# Fitting a nanobody to a bacterial Aha1-like protein

The starting design is a 121-residue nanobody whose three binding loops, the CDRs, rest against a largely helical surface rich in acidic and aromatic residues. Its target is a bacterial Activator of Hsp90 ATPase homologue 1/2-like C-terminal domain-containing protein.

Target sequence: MDELKITTEFDVPPEQVYKAWLSSKLHSEMTGVACEISGKVGGKFRAGDGYIEGVTVELEPNRRIVQKWRSKDFPADAPDSTVEILLFPIDDDGCLFQLFHTGLPAGDGDDYLEGWEEHYLEPMREFFGEFEY

Starting nanobody: EVQLVESGGGLVQAGGFLRLSCELRGSVLRYGTWAWFRQAPGKEREFVAGMGGKPRYAEFVKGRFTISRDNAKSTVYLQMSSLKPEDTAIYFCARGEGWSLREDEDAFDYWGRGTQVTVSS

In silico complex, binder last:
């Protein structure tokens, strides 16, 4: 089993990040990929024509999201991995975002880390309106 | 409609260098990994280098070849140096869907036609 951790910041409050993660419309807009997300505990989600799928298993409003998560690259007999997202307010209008992805297939951690950066974090920074002169 | 077009092969003396390029043309698949494979006459096609997250290399080419990519051009490269006669082969570009790189041929959905690399003594 492999694992990874991401820590970053966004220029919007935790509520906006939480809402966007759990909304089919907003999640699709922020990632540029069509997604179907129930947004409830026990709710299923799919992204990338089923490349990513899973189920939301714990929610703490505006603070924590826990999801069982797998991709089509997982071996058929591999258990689902776990994604845990923690959100903390920082400054007046910001969010500290932490993502813990555990239970990944052995040796795959760097691939998934790059995938999260390229396909989630970079688009999310643009989506949440980071403004740079 | 996806096409992979390799270029940059040719004849080179031992100790020389080449840079292979592979451009993806057509409709873009959202998530993908890149790899180079090679096939010498009479041998099975073998993994050379790949890139999902960080670059990975077959044992026999570590330190001599470098894989890189330019996402803006939908292009992957293989910079080859310190070339040996045993590197003579047709080099194939491959693209797999997803985030995770696997080294088996079956993990790749799209293949180029290959480019010949010939290394003379």
């Amino acid at each position: 089993m492999d694992e990874l951790k991401i820590t970053t910041e966004f220029d919007v409050p935790p509520e906006q990040v939480y809402k966007a993660w759990l909304s089919s419309k907003l999640h699709s807009e922020m990632t540029g990929v069509a997604c179907e997300i129930s947004g409830k505990v026990g709710g299923k989600f799919r992204a990338g024509d089923g490349y990513i799928e899973g189920v939301t298993v714990e929610l703490e409003p505006n603070r924590r999201i826990v999801q069982k998560w797998r991709s089509k690259d997982f071996p058929a007999d591999a258990p689902d991995s776990t994604v845990e997202i923690l959100l903390f307010p920082i400054d007046d209008d910001g969010c500290l975002f932490q993502l813990f992805h555990t239970g990944l297939p052995a040796g795959d951690g760097d691939d998934y880390l790059e995938g999260w950066e390229e396909h989630y974090l970079e688009p999310m920074r643009e989506f949440f309106g980071e403004f740079e002169y | 409609e996806v096409q992979l077009v390799e270029s940059g092969g040719g004849l080179v003396q031992a100790g020389g260098f080449l840079r292979l390029s592979c451009e993806l043309r057509g409709s873009v698949l959202r998530y993908g990994t890149w790899a180079w494979f090679r096939q010498a006459p009479g041998k099975e096609r073998e993994f050379v280098a790949g890139m999902g997250g960080k670059p990975r290399y077959a044992e026999f080419v570590k330190g001599r070849f470098t894989i890189s990519r330019d996402n803006a051009k939908s292009t992957v490269y293989l910079q080859m140096s310190s070339l040996k006669p045993e590197d003579t082969a047709i080099y194939f570009c491959a693209r797999g869907e997803g985030w995770s790189l696997r080294e088996d041929e079956d993990a790749f959905d799209y293949w180029g036609r290959g480019t010949q690399v010939t290394v003379s003594s």

Numbering runs sequentially along each chain, without an antibody scheme. In CDR3, W99 nestles among target Y51, I52, W69, Y112, G115, W116, H119 and Y120, while its backbone hydrogen-bonds to target Y51 and D73. In CDR1, Y31 leans on target V33 and H119. Binder R56 and R69 form salt bridges with target D111 and E114, respectively.

Every structure here, and every verdict on binding, comes from computation rather than measurement. Each step modifies the best design so far, called the parent sequence.

## CDR3 and the aromatic pocket

Problem: What happens when W99Y gives the binder a smaller aromatic side chain?

Solution: Predicted binding is far weaker. Tryptophan reaches target W69, Y112 and W116, but the tyrosine variant cannot be placed reliably. A single ring may fill too little of this pocket.

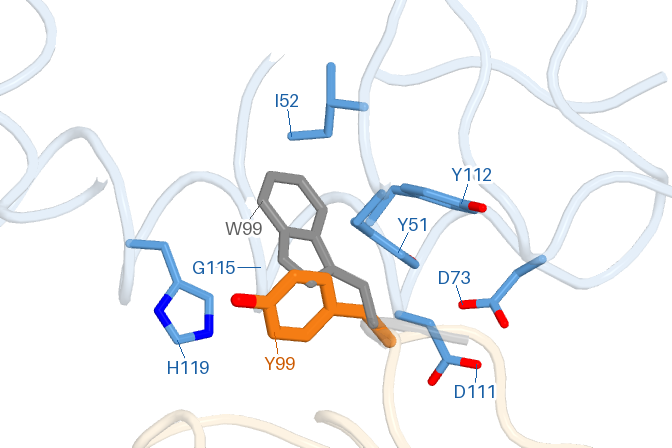
W99Y near target Y51, Y112 and H119, with the old side chain gray, the new one orange and target residues blue. Here and below, any dashes link polar atoms that lie close in one sampled model; a bond that most other predictions lack is treated as absent in the text.

Problem: How does a compact hydrophobic residue, W99V, fare there?

Solution: It underperforms badly in silico. No dependable binding mode emerges, suggesting that hydrophobicity alone cannot replace tryptophan's broad, flat surface.

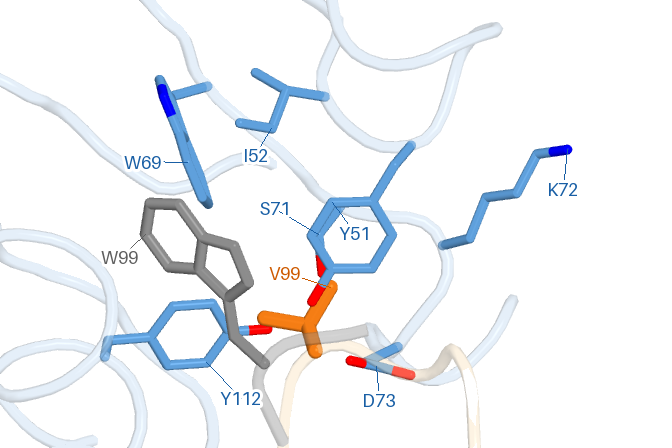
W99V beside target Y51, I52 and W69.

Problem: What about the small, polar swap W99S?

Solution: It is predicted to be severely damaging. The complex becomes uncertain, plausibly because serine leaves the pocket nearly empty. The parent sequence keeps W99.

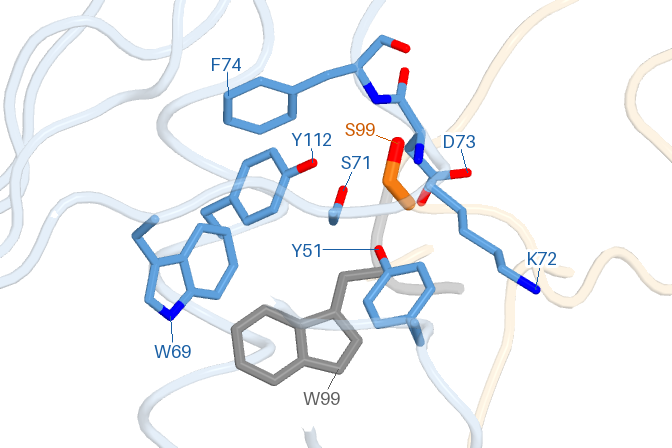
W99S with target W69, D73 and Y112.

## The loops around the pocket

Problem: What does Y31Q, trading a ring for an amide, do in CDR1?

Solution: Predicted binding is about the same. Glutamine gives up target V33 and H119 but lies against target E118 and bonds to it through the backbone, which may compensate. The swap is not kept.

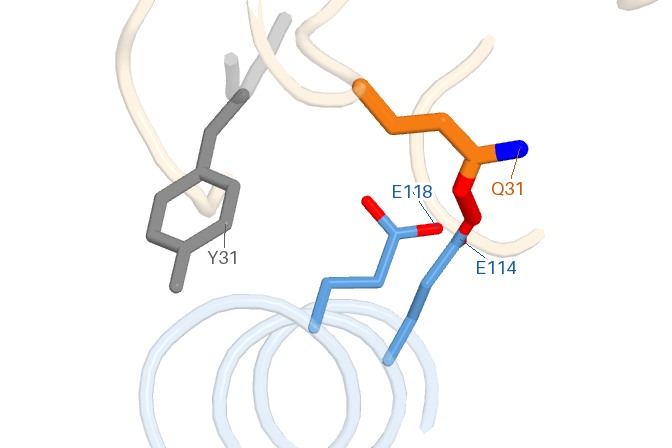
Y31Q near target E114 and E118.

Problem: How does adding a positive charge to CDR2, G52K, play out?

Solution: It is predicted to be tolerated, without an advantage. Glycine only grazes target D111 and E114, whereas lysine rests on both and forms a salt bridge with target E118. Binder Y31 also gains a hydrogen bond to target E122. The cost of immobilizing and desolvating lysine may offset these gains, and G52 stays.

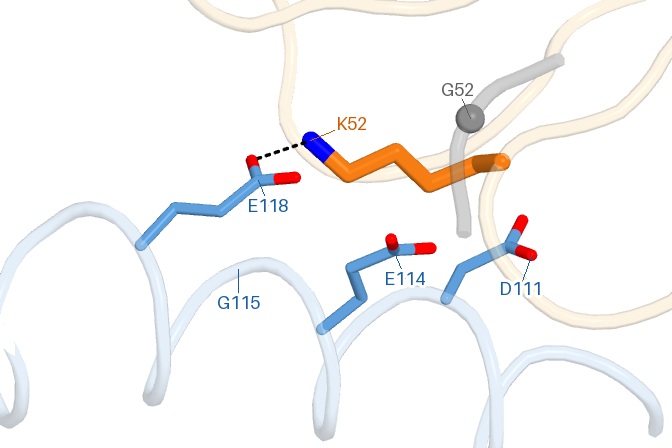
G52K among target D111, E114 and E118.

Problem: What follows from G98L, next door to binder W99?

Solution: Predicted binding is much weaker. Glycine just brushes target Y51 and D73, and leucine leaves the nanobody without a convincing placement. The loop may need glycine's smallness or flexibility, and G98 remains.

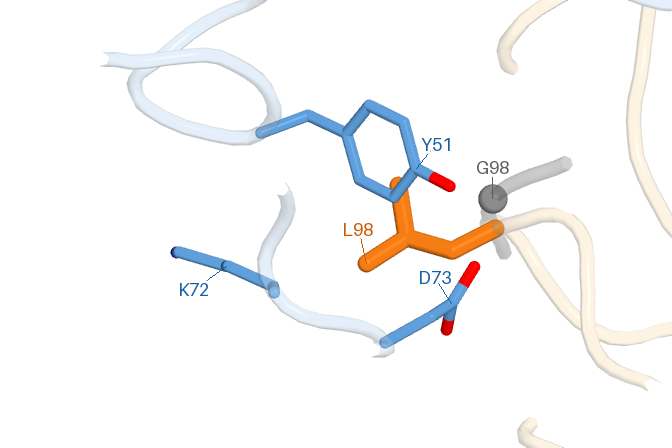
G98L beside target Y51, K72 and D73.

Problem: How does a smaller, polar ring, Y31H, compare in CDR1?

Solution: It performs on a par with the parent sequence in silico. Like glutamine, histidine exchanges target V33 and H119 for packing and a backbone hydrogen bond with E118. Binder W99 adds a hydrogen bond to target H119. The trade appears even, so Y31 stays.

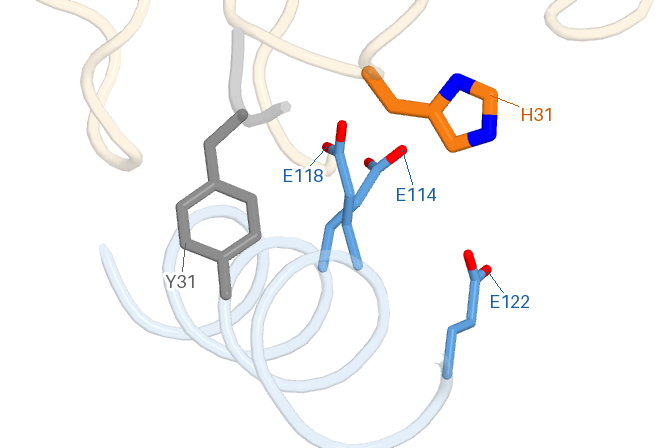
Y31H with target E114, E118 and E122.

Problem: What is the effect of G53L in CDR2?

Solution: Predicted binding is stronger, and L53 joins the parent sequence. Its backbone hydrogen bond moves from target D111 to E114, against which leucine also packs. Binder K54 engages E114 in both ways too, and binder Y31 reaches target G48. These gains seem to outweigh the loss of binder R69's salt bridge to E114 and binder S100's contacts with target D108 and Y112.

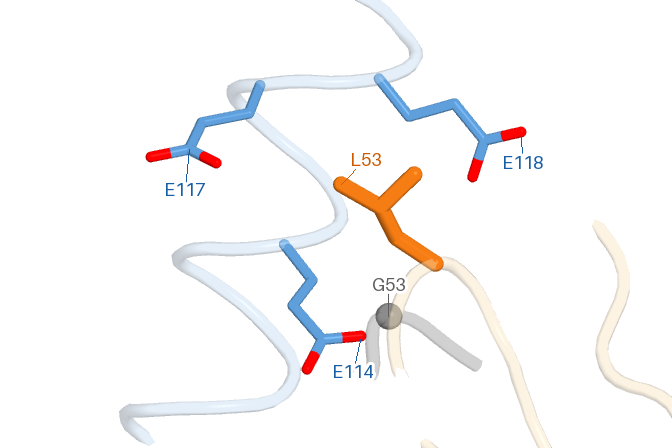
G53L against target E114, E117 and E118.

## CDR1 at the pocket's rim

Problem: With L53 in place, what does the binder swap Y31S do?

Solution: It underperforms in silico and is dropped. Serine abandons tyrosine's packing against target V33, G48 and Y51, settling by E114 and hydrogen-bonding to E118 and H119. The nanobody shifts, and its R30 loses target T31 and V33. Although binder S100 regains its earlier contacts, they apparently cannot make up the difference.

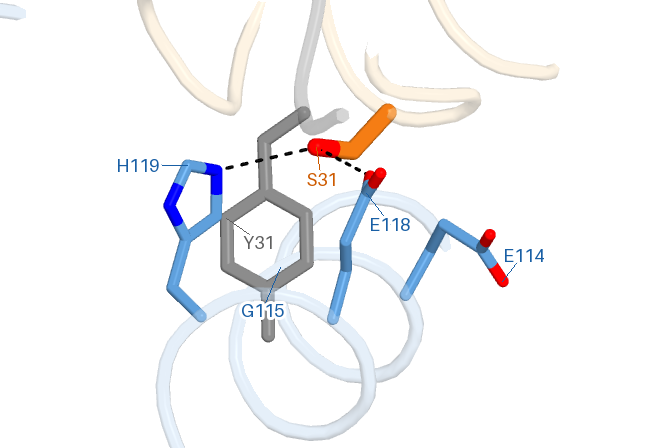
Y31S near target E114, E118 and H119.

Problem: What if Y31F removes only the hydroxyl?

Solution: Predicted binding is far weaker, so Y31 stays. Phenylalanine preserves the ring's contacts and adds target I52, but hydrogen bonds vanish between binder R30 and target T31, and between binder W99 and target D73. These modest changes do not explain so large a drop.

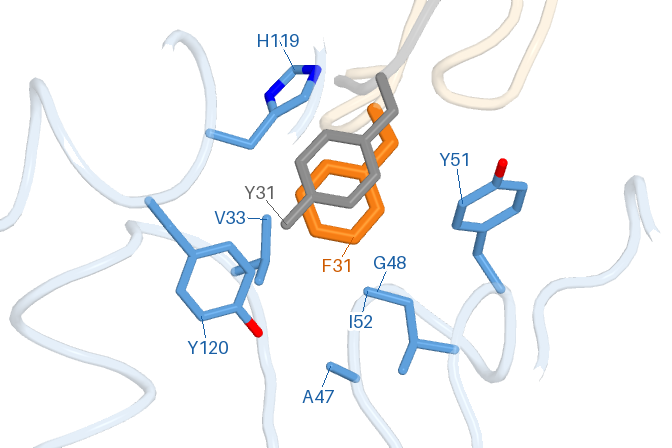
Y31F among target V33, G48, Y51, I52 and H119.

## The pocket and the acidic helix

Problem: How does an amide, W99N, suit the target's pocket?

Solution: The swap is predicted to be highly damaging and is discarded. No reliable complex results, presumably because asparagine cannot reproduce tryptophan's extensive packing.

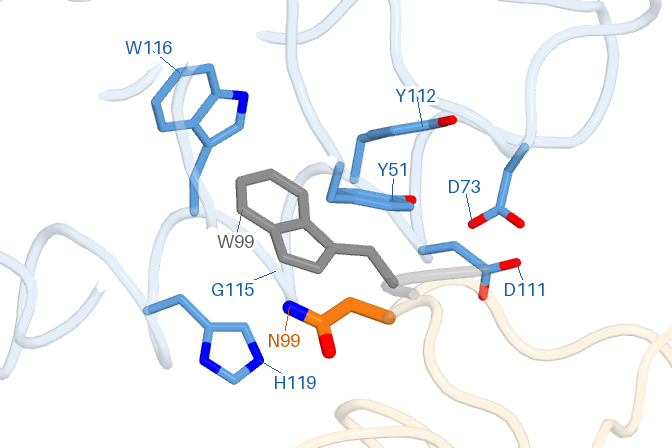
W99N with target Y51, Y112 and W116.

Problem: Does moving a side-chain branch, L53I, matter in CDR2?

Solution: Predicted binding is weaker, and L53 stays. Isoleucine touches target E114 and E118 but lacks the backbone hydrogen bond to E114, while binder Y31 loses target V33. Branching nearer the backbone may constrain the loop.

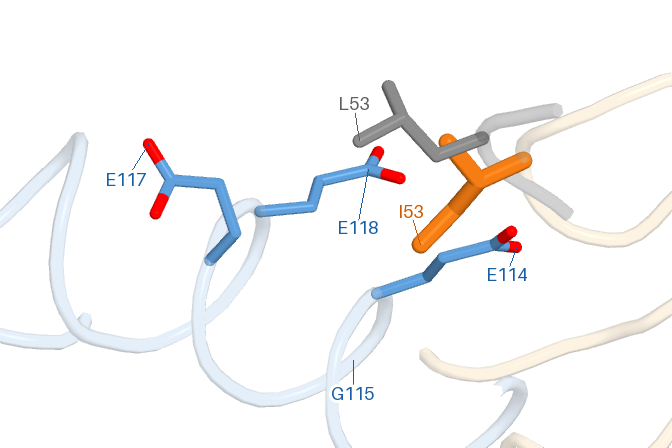
L53I beside target E114, E117 and E118.

Problem: What does an aromatic ring, G52Y, bring to CDR2?

Solution: It greatly underperforms in silico and is set aside. Glycine skims target E114 and E118, while the tyrosine variant has no trustworthy placement. Since lysine is tolerated in the earlier parent sequence, the trouble may be the rigid ring, or its combination with L53.

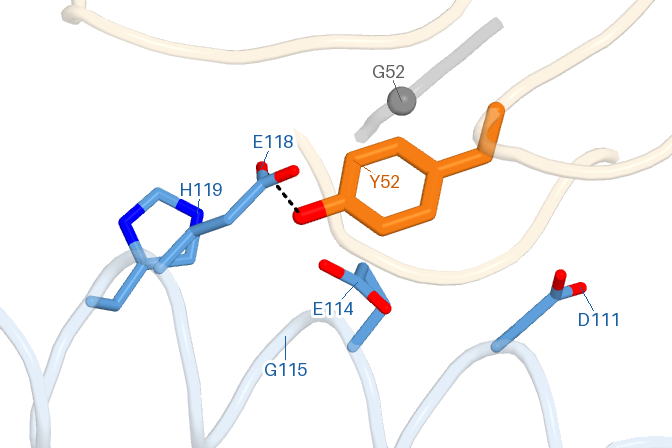
G52Y near target D111, E114 and E118.

## CDR3 beside the target's aspartates

Problem: How does the binder respond to S100N?

Solution: The variant outperforms the parent sequence in silico and replaces it. Asparagine retains serine's packing and backbone hydrogen bond with target D73 and extends to D111 and Y112, while binder L53 gains target E118. The fuller packing appears to outweigh hydrogen bonds lost by binder R30, L53 and L101.

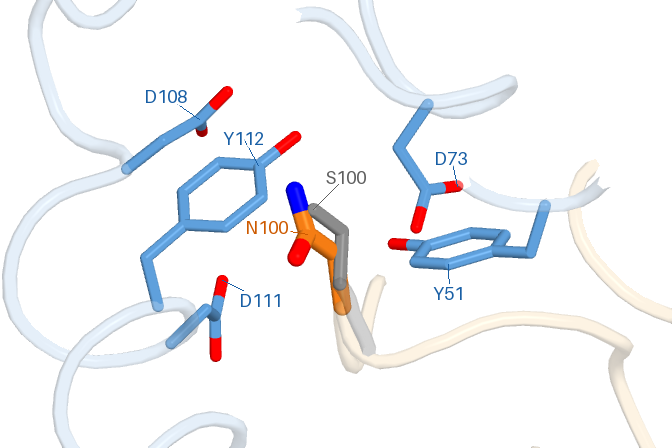
S100N among target D73, D111 and Y112.

Problem: What comes of enlarging the next binder residue with L101F?

Solution: The swap is predicted to be advantageous and is kept. Both residues make only glancing contact with target D111, so the benefit may be indirect. Binder L29 and Y31 gain target G48 and I52, respectively, and binder L53 recovers its backbone bond to target E114, though binder W99 loses its own to target D73.

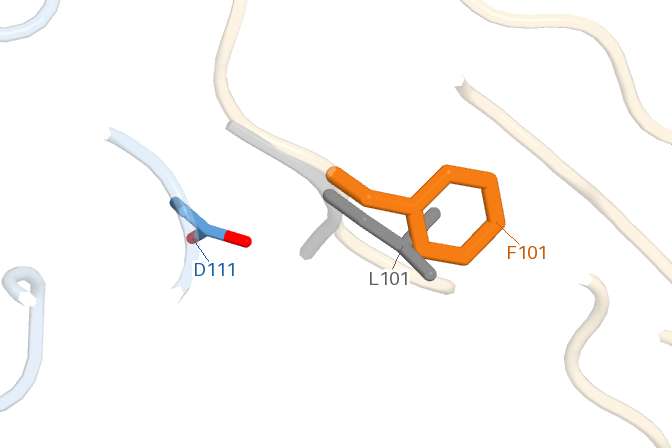
L101F next to target D111.

## The whole interface

The best design carries G53L, S100N and L101F. It far outperforms the start in silico, with a confidently modelled interface.

Final nanobody: EVQLVESGGGLVQAGGFLRLSCELRGSVLRYGTWAWFRQAPGKEREFVAGMGLKPRYAEFVKGRFTISRDNAKSTVYLQMSSLKPEDTAIYFCARGEGWNFREDEDAFDYWGRGTQVTVSS

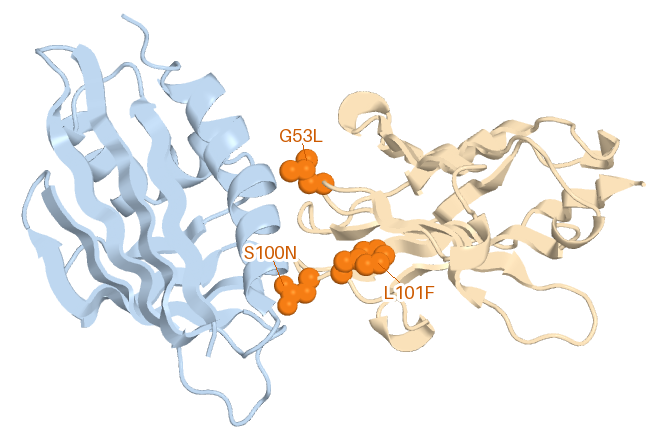
The final complex, with the target pale blue, the binder pale orange and the side chains from G53L, S100N and L101F as orange spheres.

The predictions favor tryptophan at binder position 99, filling the target's aromatic pocket, with glycine before it and asparagine and phenylalanine after. Along the acidic helix, they favor binder L53 and K54 packing and bonding through their backbones to target E114, with binder R56 and R69 supplying salt bridges. Tyrosine suits binder position 31 at the rim, although glutamine and histidine are tolerated in the starting design.

They disfavor smaller replacements for binder W99, leucine at 98, tyrosine at 52, isoleucine in place of L53, and serine or phenylalanine at 31. An extra salt bridge, as with binder K52, does not guarantee stronger predicted binding, even on this acidic surface.